Substitutions in a minibinder against the glycine cleavage system H protein

The surface covered by the binder lay on a bacterial glycine cleavage system H protein, where strands, loops and a short helical stretch brought nonpolar and charged side chains together. The structures and binding outcomes here all came from prediction, and none was measured.

Target sequence: MSVPTDLLYSKDHEWVKKEADGKVRIGITEFAQKELGDIVFVELPEVGAELSAGDSFGSVESVKTVSELYAPVNGVVSEINDELEDSPEFVNESPYEKAWMIELESVDESAFEQLLDAAAYEKLIG

Starting binder, 91 residues: RSEARRLFLAAARRLAGKGYVIVAYRKESDFFESPNVRAYLFRNDRRGIWLAPDRRNVYLFRSDDGELRPENAVRVRSEEEAERVLDELLR

This is the structural model for those sequences.
């Protein structure tokens, strides 16, 4: 299972990508989507929502279960991926590319120290 | 959550409880009230049912060969109706 080396990870299987201008993007990992099975609905927060690390920011729903999504870092939601309402299958097909879920701004840089790098995440899942 | 989303999950959960799994999906723009409705094929070893949530409705189609035939759609608007239709289709 390939784990991107340019991302950071939470123990709840969310990935974090550092963007230009201090923003981050958040999604779930290849491992997580395989465990969940076919995703049929994605629910995301409103732009402007304020999140602390560990807050639920949304949910993904498969036929078998509903899984909450947890913010891996603090921040304010600056964008959401509107395509996931119409194309939830992107979570299964392209978890690291098409299926980014939220973008956060005003992120505390110290929060990244609590996240796992790819090697640590590989060890966690495997 | 929309009513169609709730109906879809209720029907899908009933099918999953009977051993059906999603094996395919298809986006359709010509058969439904909305463009790009996602239809999902649930199968077991013998039977197939397409489920498609669209606006306030769920559409059900029996399809043992896997073909999506919109003319065979049964439109359901409540969990009770979905249950009844599924029970008849799965008889």
């Amino acid at each position: 299972m390939s784990v991107p080396t340019d991302l950071l990870y939470s123990k709840d299987h969310e990935w974090v990508k550092k963007e230009a201008d201090g923003k981050v993007r958040i999604g779930i990992t290849e491992f997580a989507q395989k465990e969940l099975g076919d995703i049929v609905f994605v629910e995301l927060p409103e732009v402007g929502a304020e999140l602390s690390a560990g807050d639920s920011f949304g949910s993904v729903e498969s036929v078998k279960t509903v899984s909450e999504l947890y913010a891996p870092v603090n921040g304010v939601v600056s964008e959401i991926n509107d395509e996931l309402e119409d194309s939830p299958e992107f979570v299964n097909e392209s978890p690291y590319e098409k299926a980014w879920m939220i973008e956060l701004e005003s992120v505390d840089e110290s929060a990244f120290e609590q996240l796992l790098d790819a090697a640590a995440y590989e060890k966690l899942i495997g | 959550r929309s009513e169609a989303r709730r109906l879809f999950l209720a029907a899908a959960r009933r099918l999953a409880g009977k051993g059906y799994v999603i094996v395919a999906y298809r986006k359709e723009s010509d058969f439904f009230e909305s463009p790009n409705v996602r239809a999902y094929l649930f199968r077991n070893d013998r039977r197939g049912i397409w489920l498609a949530p669209d606006r306030r409705n769920v559409y059900l189609f029996r399809s043992d060969d896997g073909e999506l035939r919109p003319e065979n759609a049964v439109r359901v608007r409540s969990e009770e109706e979905a249950e009844r239709v599924l029970d008849e289709l799965l008889r």

The starting design, which could not be placed reliably on the target, served as the first running best. Each round altered the running best and was compared with it. All substitutions were in the binder.

Round 1 tried L9A, and the variant's predicted engagement with the target faded. The substitution trimmed a leucine in the binder's first helix to a methyl group. Neither version had a dependable position on the target, so no lost contact could be blamed.

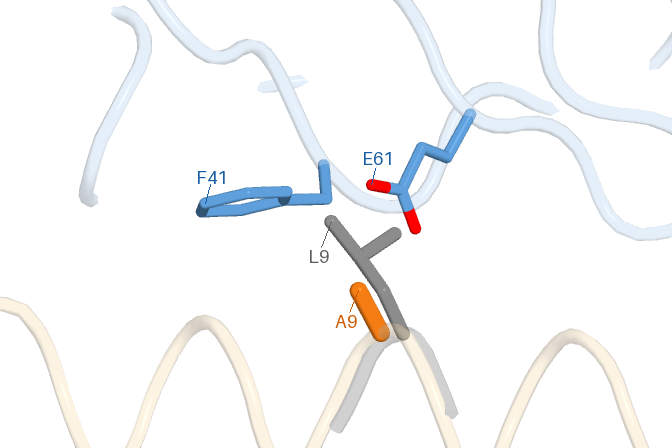
L9A near target Phe41 and Glu61, with the old binder laid onto the new pose, the old side chain gray, the new one orange and target residues blue. Dashes in these pictures mark polar contacts in a single prediction; only those that persist from model to model count as bonds in the text.

Round 2 applied F8M, I22M, Y25F and K27R, yielding what was predicted to be a looser binder. These fairly conservative changes fell in the first helix, the first strand and the following loop. The placement stayed uncertain, leaving the decline unexplained.

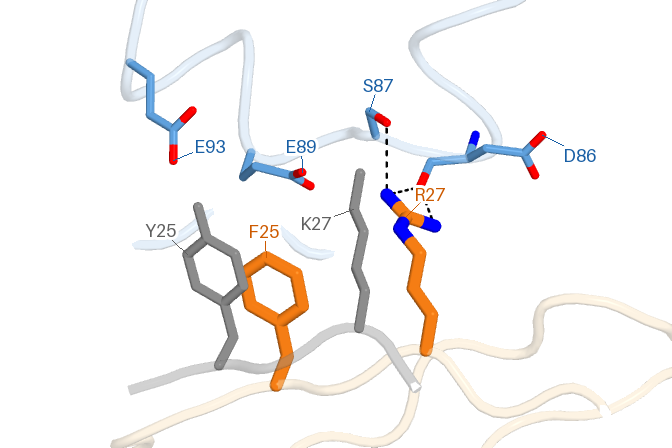
K27R and Y25F with target Asp86, Ser87, Glu89 and Glu93.

In round 3, adding R5M, F8I, L9Q and Y25F was expected to make binding weaker. The first helix lost a positive charge and an aromatic ring and gained a polar amide, while the first strand lost a hydroxyl. Again there were no trustworthy contacts to compare.

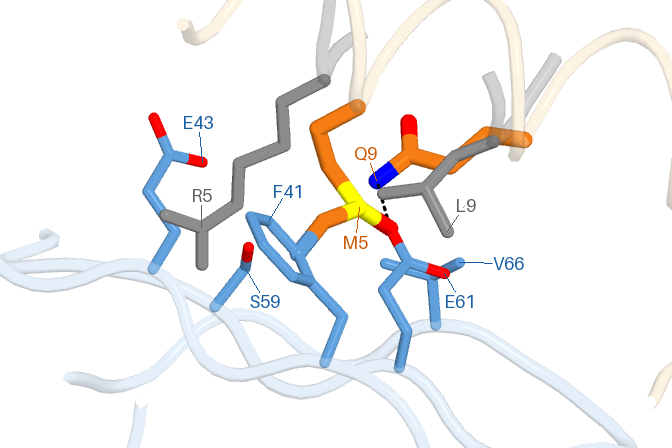
R5M and L9Q near target Phe41, Glu43 and Glu61, with the old binder laid onto the new pose.

For Y25W in round 4, the model put the interface at about the same strength. Binder Trp25, in the first strand, rested against target Glu89, whereas the tyrosine version had no settled placement. That contact brought no clear gain, and the starting design remained the running best.

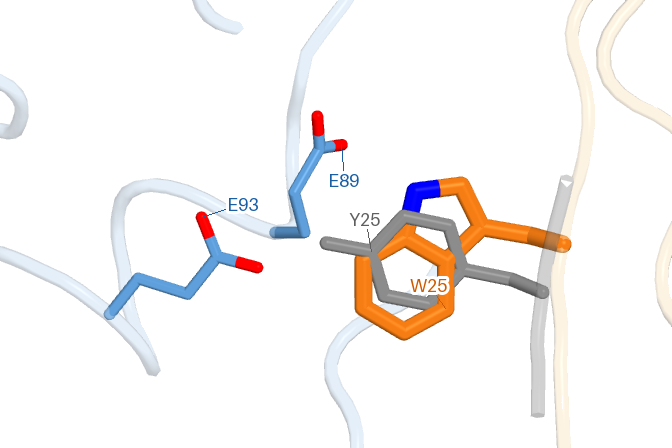
Y25W with target Glu89 and Glu93.

The round 5 variant, carrying R1M, R5Q, F8M and A16M, showed poorer predicted binding. Removing two arginines from the binder's N-terminal end may have reduced its attraction to this acidic target, but without a reliable complex that was only a guess.

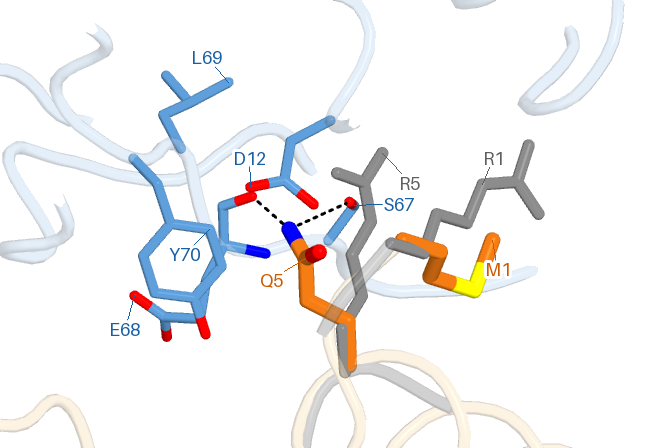
R5Q and R1M near target Asp12, Glu68 and Tyr70, with the old binder laid onto the new pose.

With the running best as the baseline, L9K in round 6 lowered predicted affinity. Lysine put a charge in place of a nonpolar helix side chain, and the binder still found no definite position. Alanine had also fared worse here, suggesting that leucine's nonpolar bulk was useful.

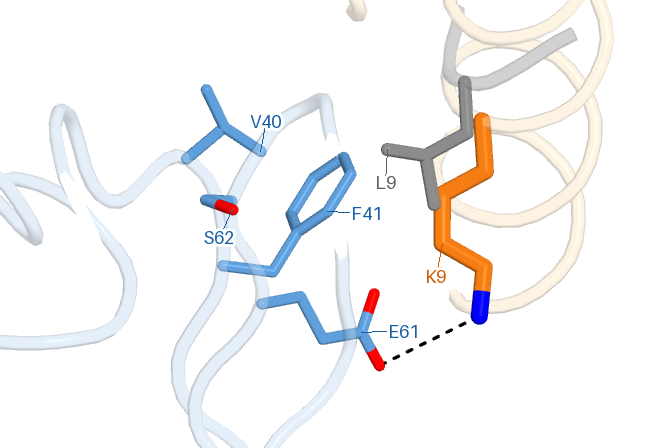
L9K with target Val40, Phe41, Glu61 and Ser62.

Round 7 combined R5L, L9W, A12R and R38Y, and modelled engagement with the target fell. The first helix gained bulk at positions 9 and 12, and the second strand traded an arginine for an aromatic ring. No contacts were firm enough to single out a cause.

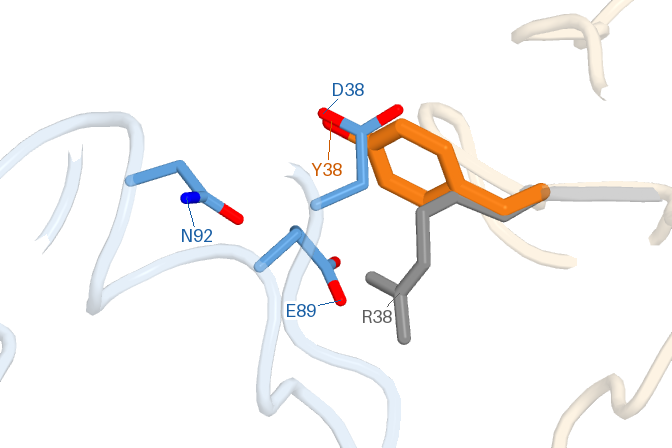
R38Y near target Asp38, Glu89 and Asn92, with the old binder laid onto the new pose.

Y25M, applied in round 8, yielded a binder predicted to be tighter. The design now took a definite position, with binder Met25 just grazing target Glu89. So light a contact hardly explained the gain, although a slim, flexible chain may have fitted here more easily than the rings of tyrosine or tryptophan. This variant became the running best.

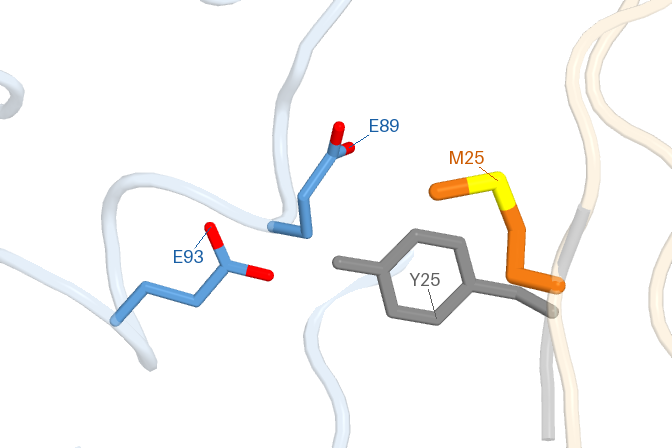
Y25M with target Glu89 and Glu93.

Adding R5K, A12G, V21E and N36H in round 9 was expected to tighten binding. Binder Arg5 had leaned on target Phe41 and formed a salt bridge with Glu43. Lys5 kept both and also paired with target Glu61, a plausible benefit of placing its charge between neighboring carboxylates.

Binder Gly12 made lighter contact with target Val63 than alanine had, and binder Arg13 lost its hydrogen bond to the backbone of target Ser62. Positions 21 and 36 had no lasting target contact before or after. All four substitutions were carried forward, with the credit undivided.

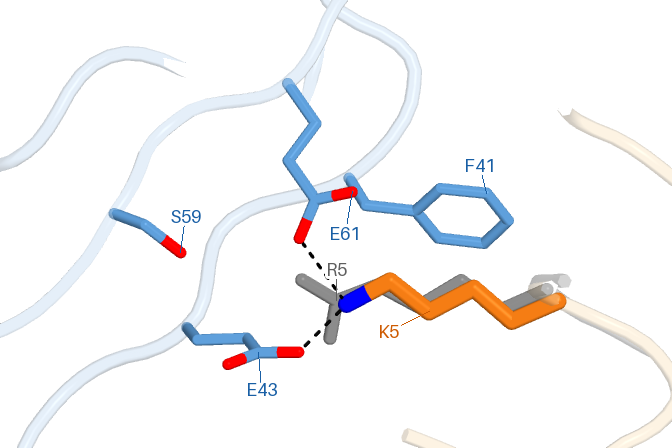
R5K with target Phe41, Glu43, Ser59 and Glu61.

Round 10 tested L9F, G12H, M25E and H36N, which the model said greatly weakened the interface. Binder Leu9 had sat against target Phe41, Gly12 close to Val63 and Met25 close to Glu89, but the variant could no longer be placed reliably. Larger rings may have crowded the helix face, and binder Glu25 may have repelled target Glu89. The set was dropped.

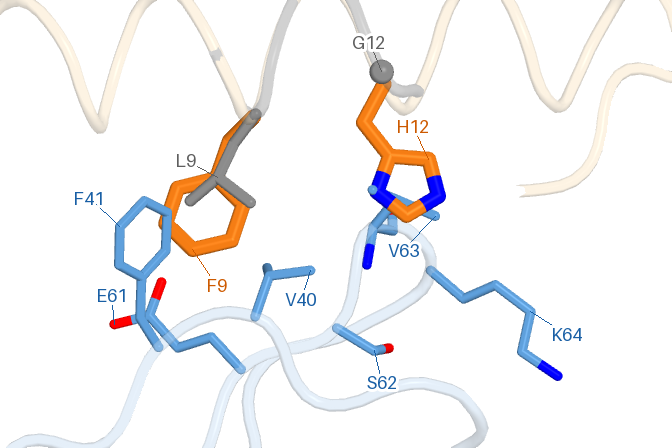
L9F and G12H near target Phe41, Glu61 and Val63, with the variant laid onto the earlier design's pose.

The F42Y variant of round 11 showed far poorer predicted binding. Binder Phe42, in the second strand, had pressed against target Val63, and with tyrosine the binder lost its defined position. The only addition was a hydroxyl, which presumably lacked room or a hydrogen-bonding partner in this nonpolar spot.

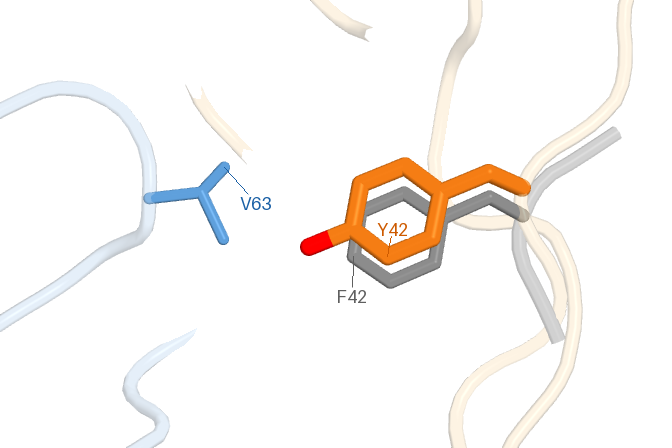
F42Y with target Val63.

Relative to the running best, I22V in round 12 lowered computed affinity. Binder Ile22, in the first strand, had lain against target Asp38, while valine only brushed Asp38 and Val63. Losing one carbon probably left the fit looser, and isoleucine was kept.

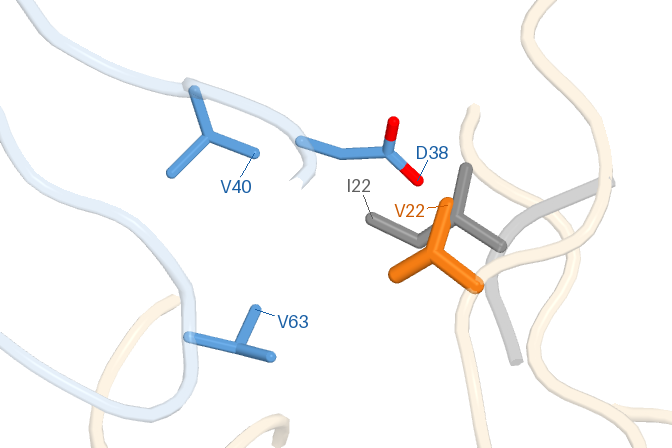
I22V with target Asp38, Val40 and Val63.

Round 13 introduced D45G and P53V, and predicted engagement with the target intensified greatly. Loop position 45 made no lasting target contact as either residue. In the third strand, binder Val53 lightly touched target Phe41, which proline had not steadily reached.

Elsewhere, binder Lys5 settled against target Glu43, binder Ala16 met target Lys64, and binder His36 gained a hydrogen bond to target Asp86. Valine suits a strand better than proline, and glycine freed the loop while removing a negative charge, so either might have helped the binder seat itself. The pair entered the running best together.

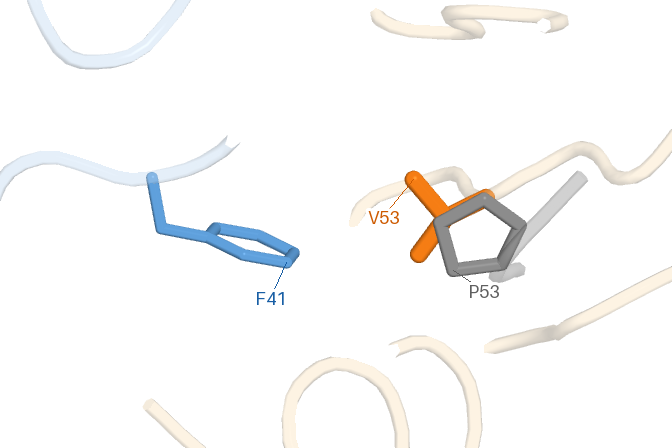
P53V with target Phe41.

K5L, F8I, R13M and I22F, applied in round 14, yielded a far looser binder in the prediction, with no dependable placement. Leucine could not replace the salt bridges from binder Lys5 to target Glu43 and Glu61, and isoleucine lacked the ring that binder Phe8 had laid on target Val40 and Phe41. Binder Arg13 and Ile22 had made only light contacts, including with target Val63. The individual costs could not be separated.

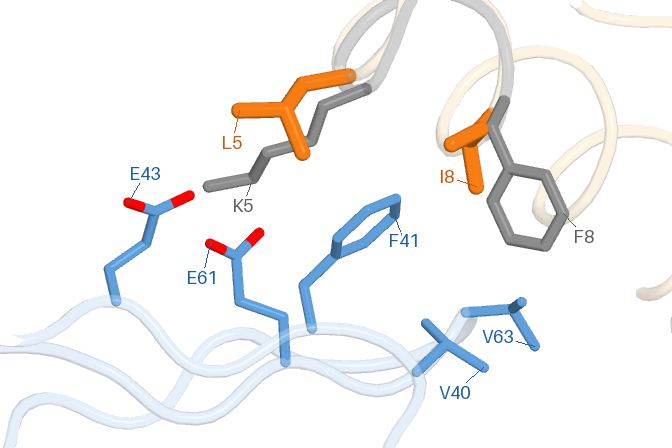
K5L and F8I near target Val40, Phe41, Glu43 and Glu61, with the variant laid onto the earlier design's pose.

Adding A16V in round 15 was expected to make little difference to binding. Binder Val16 kept alanine's contact with target Lys64 and also reached Val63, but binder Lys5 no longer lay snugly against target Glu43. The gain and loss may have offset each other, and alanine stayed.

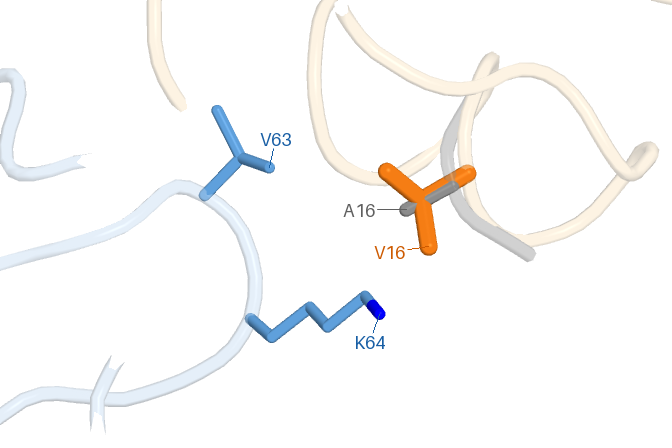
A16V with target Val63 and Lys64.

Round 16 brought K5R, K27E, P35G and H36V, which the model said sharply weakened the interface. Binder Arg5 kept lysine's salt bridges and its contact with target Phe41, though it lay less closely on Glu43. Binder Lys27 had hydrogen bonded to target Ser87 and paired with Glu89, whereas glutamate merely skimmed Asp86. Binder Val36 lost histidine's hold on Asp86, and position 35 stayed without steady contact.

Binder Arg55 also lost its salt bridges to target Glu85 and Asp86, and binder Ala16 left target Lys64. The polar attachment to this acidic stretch had largely come apart, which probably drove the decline.

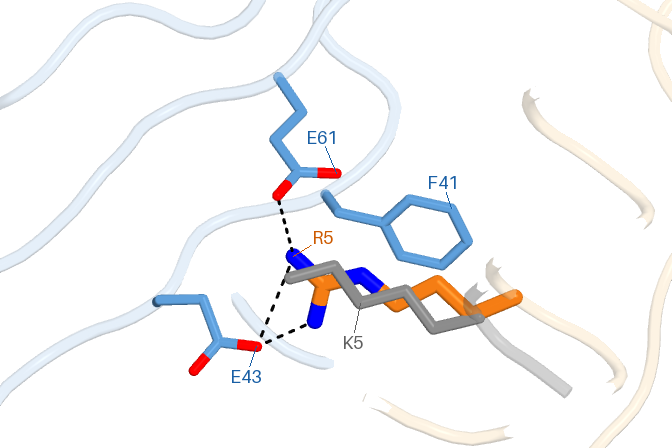
K5R with target Phe41, Glu43 and Glu61.

The round 17 variant, with G12A and K27E, showed much poorer predicted binding. Binder Ala12 sat more firmly on target Val63 than glycine had, and binder Leu9 reached target Glu61. However, binder Glu27 gave up lysine's bonds to target Ser87 and Glu89 and lay against the like-charged Asp86. Binder His36 lost Asp86, and binder Ala16 lost target Lys64. Charge reversal was the likelier cause, since both variants containing K27E fell steeply, although it was never tested alone.

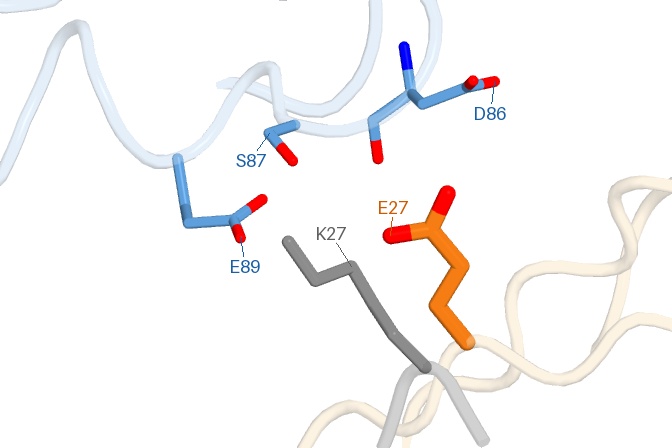
K27E with target Asp86, Ser87 and Glu89.

The best design overall came from round 13 and carried R5K, A12G, V21E, Y25M, N36H, D45G and P53V. It had a confidently modelled interface and was predicted to bind far better than the start.

Final binder: RSEAKRLFLAAGRRLAGKGYEIVAMRKESDFFESPHVRAYLFRNGRRGIWLAVDRRNVYLFRSDDGELRPENAVRVRSEEEAERVLDELLR

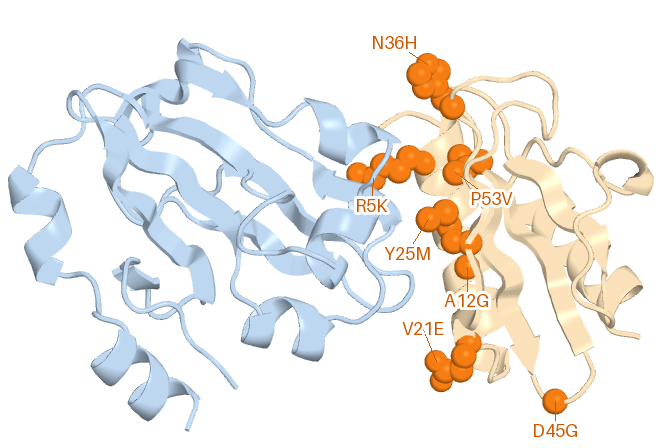
The whole final complex, with the target pale blue, the binder pale orange and side chains that differ from the start as orange spheres.

The predictions favored a closely fitted nonpolar center. Binder Phe8 covered target Val40 and Phe41, Leu9 met Phe41, Tyr40 met Val40, and Phe42 covered Val63. Nearby, isoleucine did better than valine at binder position 22, and either alanine or valine served at position 16 against target Lys64.

Around that center, the predictions favored positive charges and hydrogen-bond donors facing the target's acidic residues. Binder Lys5 paired with target Glu43 and Glu61, Lys27 with Ser87 and Glu89, His36 with Asp86, and Arg55 with Glu85 and Asp86. Binder Arg38 hydrogen bonded to the backbone of target Val40 and Glu85 and rested on Pro88. Methionine was preferred at binder position 25, and Gly45 and Val53 helped as a pair.

The predictions argued against a hydroxyl on binder Phe42, a shorter side chain at position 22, and alanine or lysine in place of Leu9. On the evidence of combined substitutions only, they also disfavored removing the charge at binder position 5, adding bulk at position 12, or placing glutamate at 25 or 27 beside the target's acidic stretch.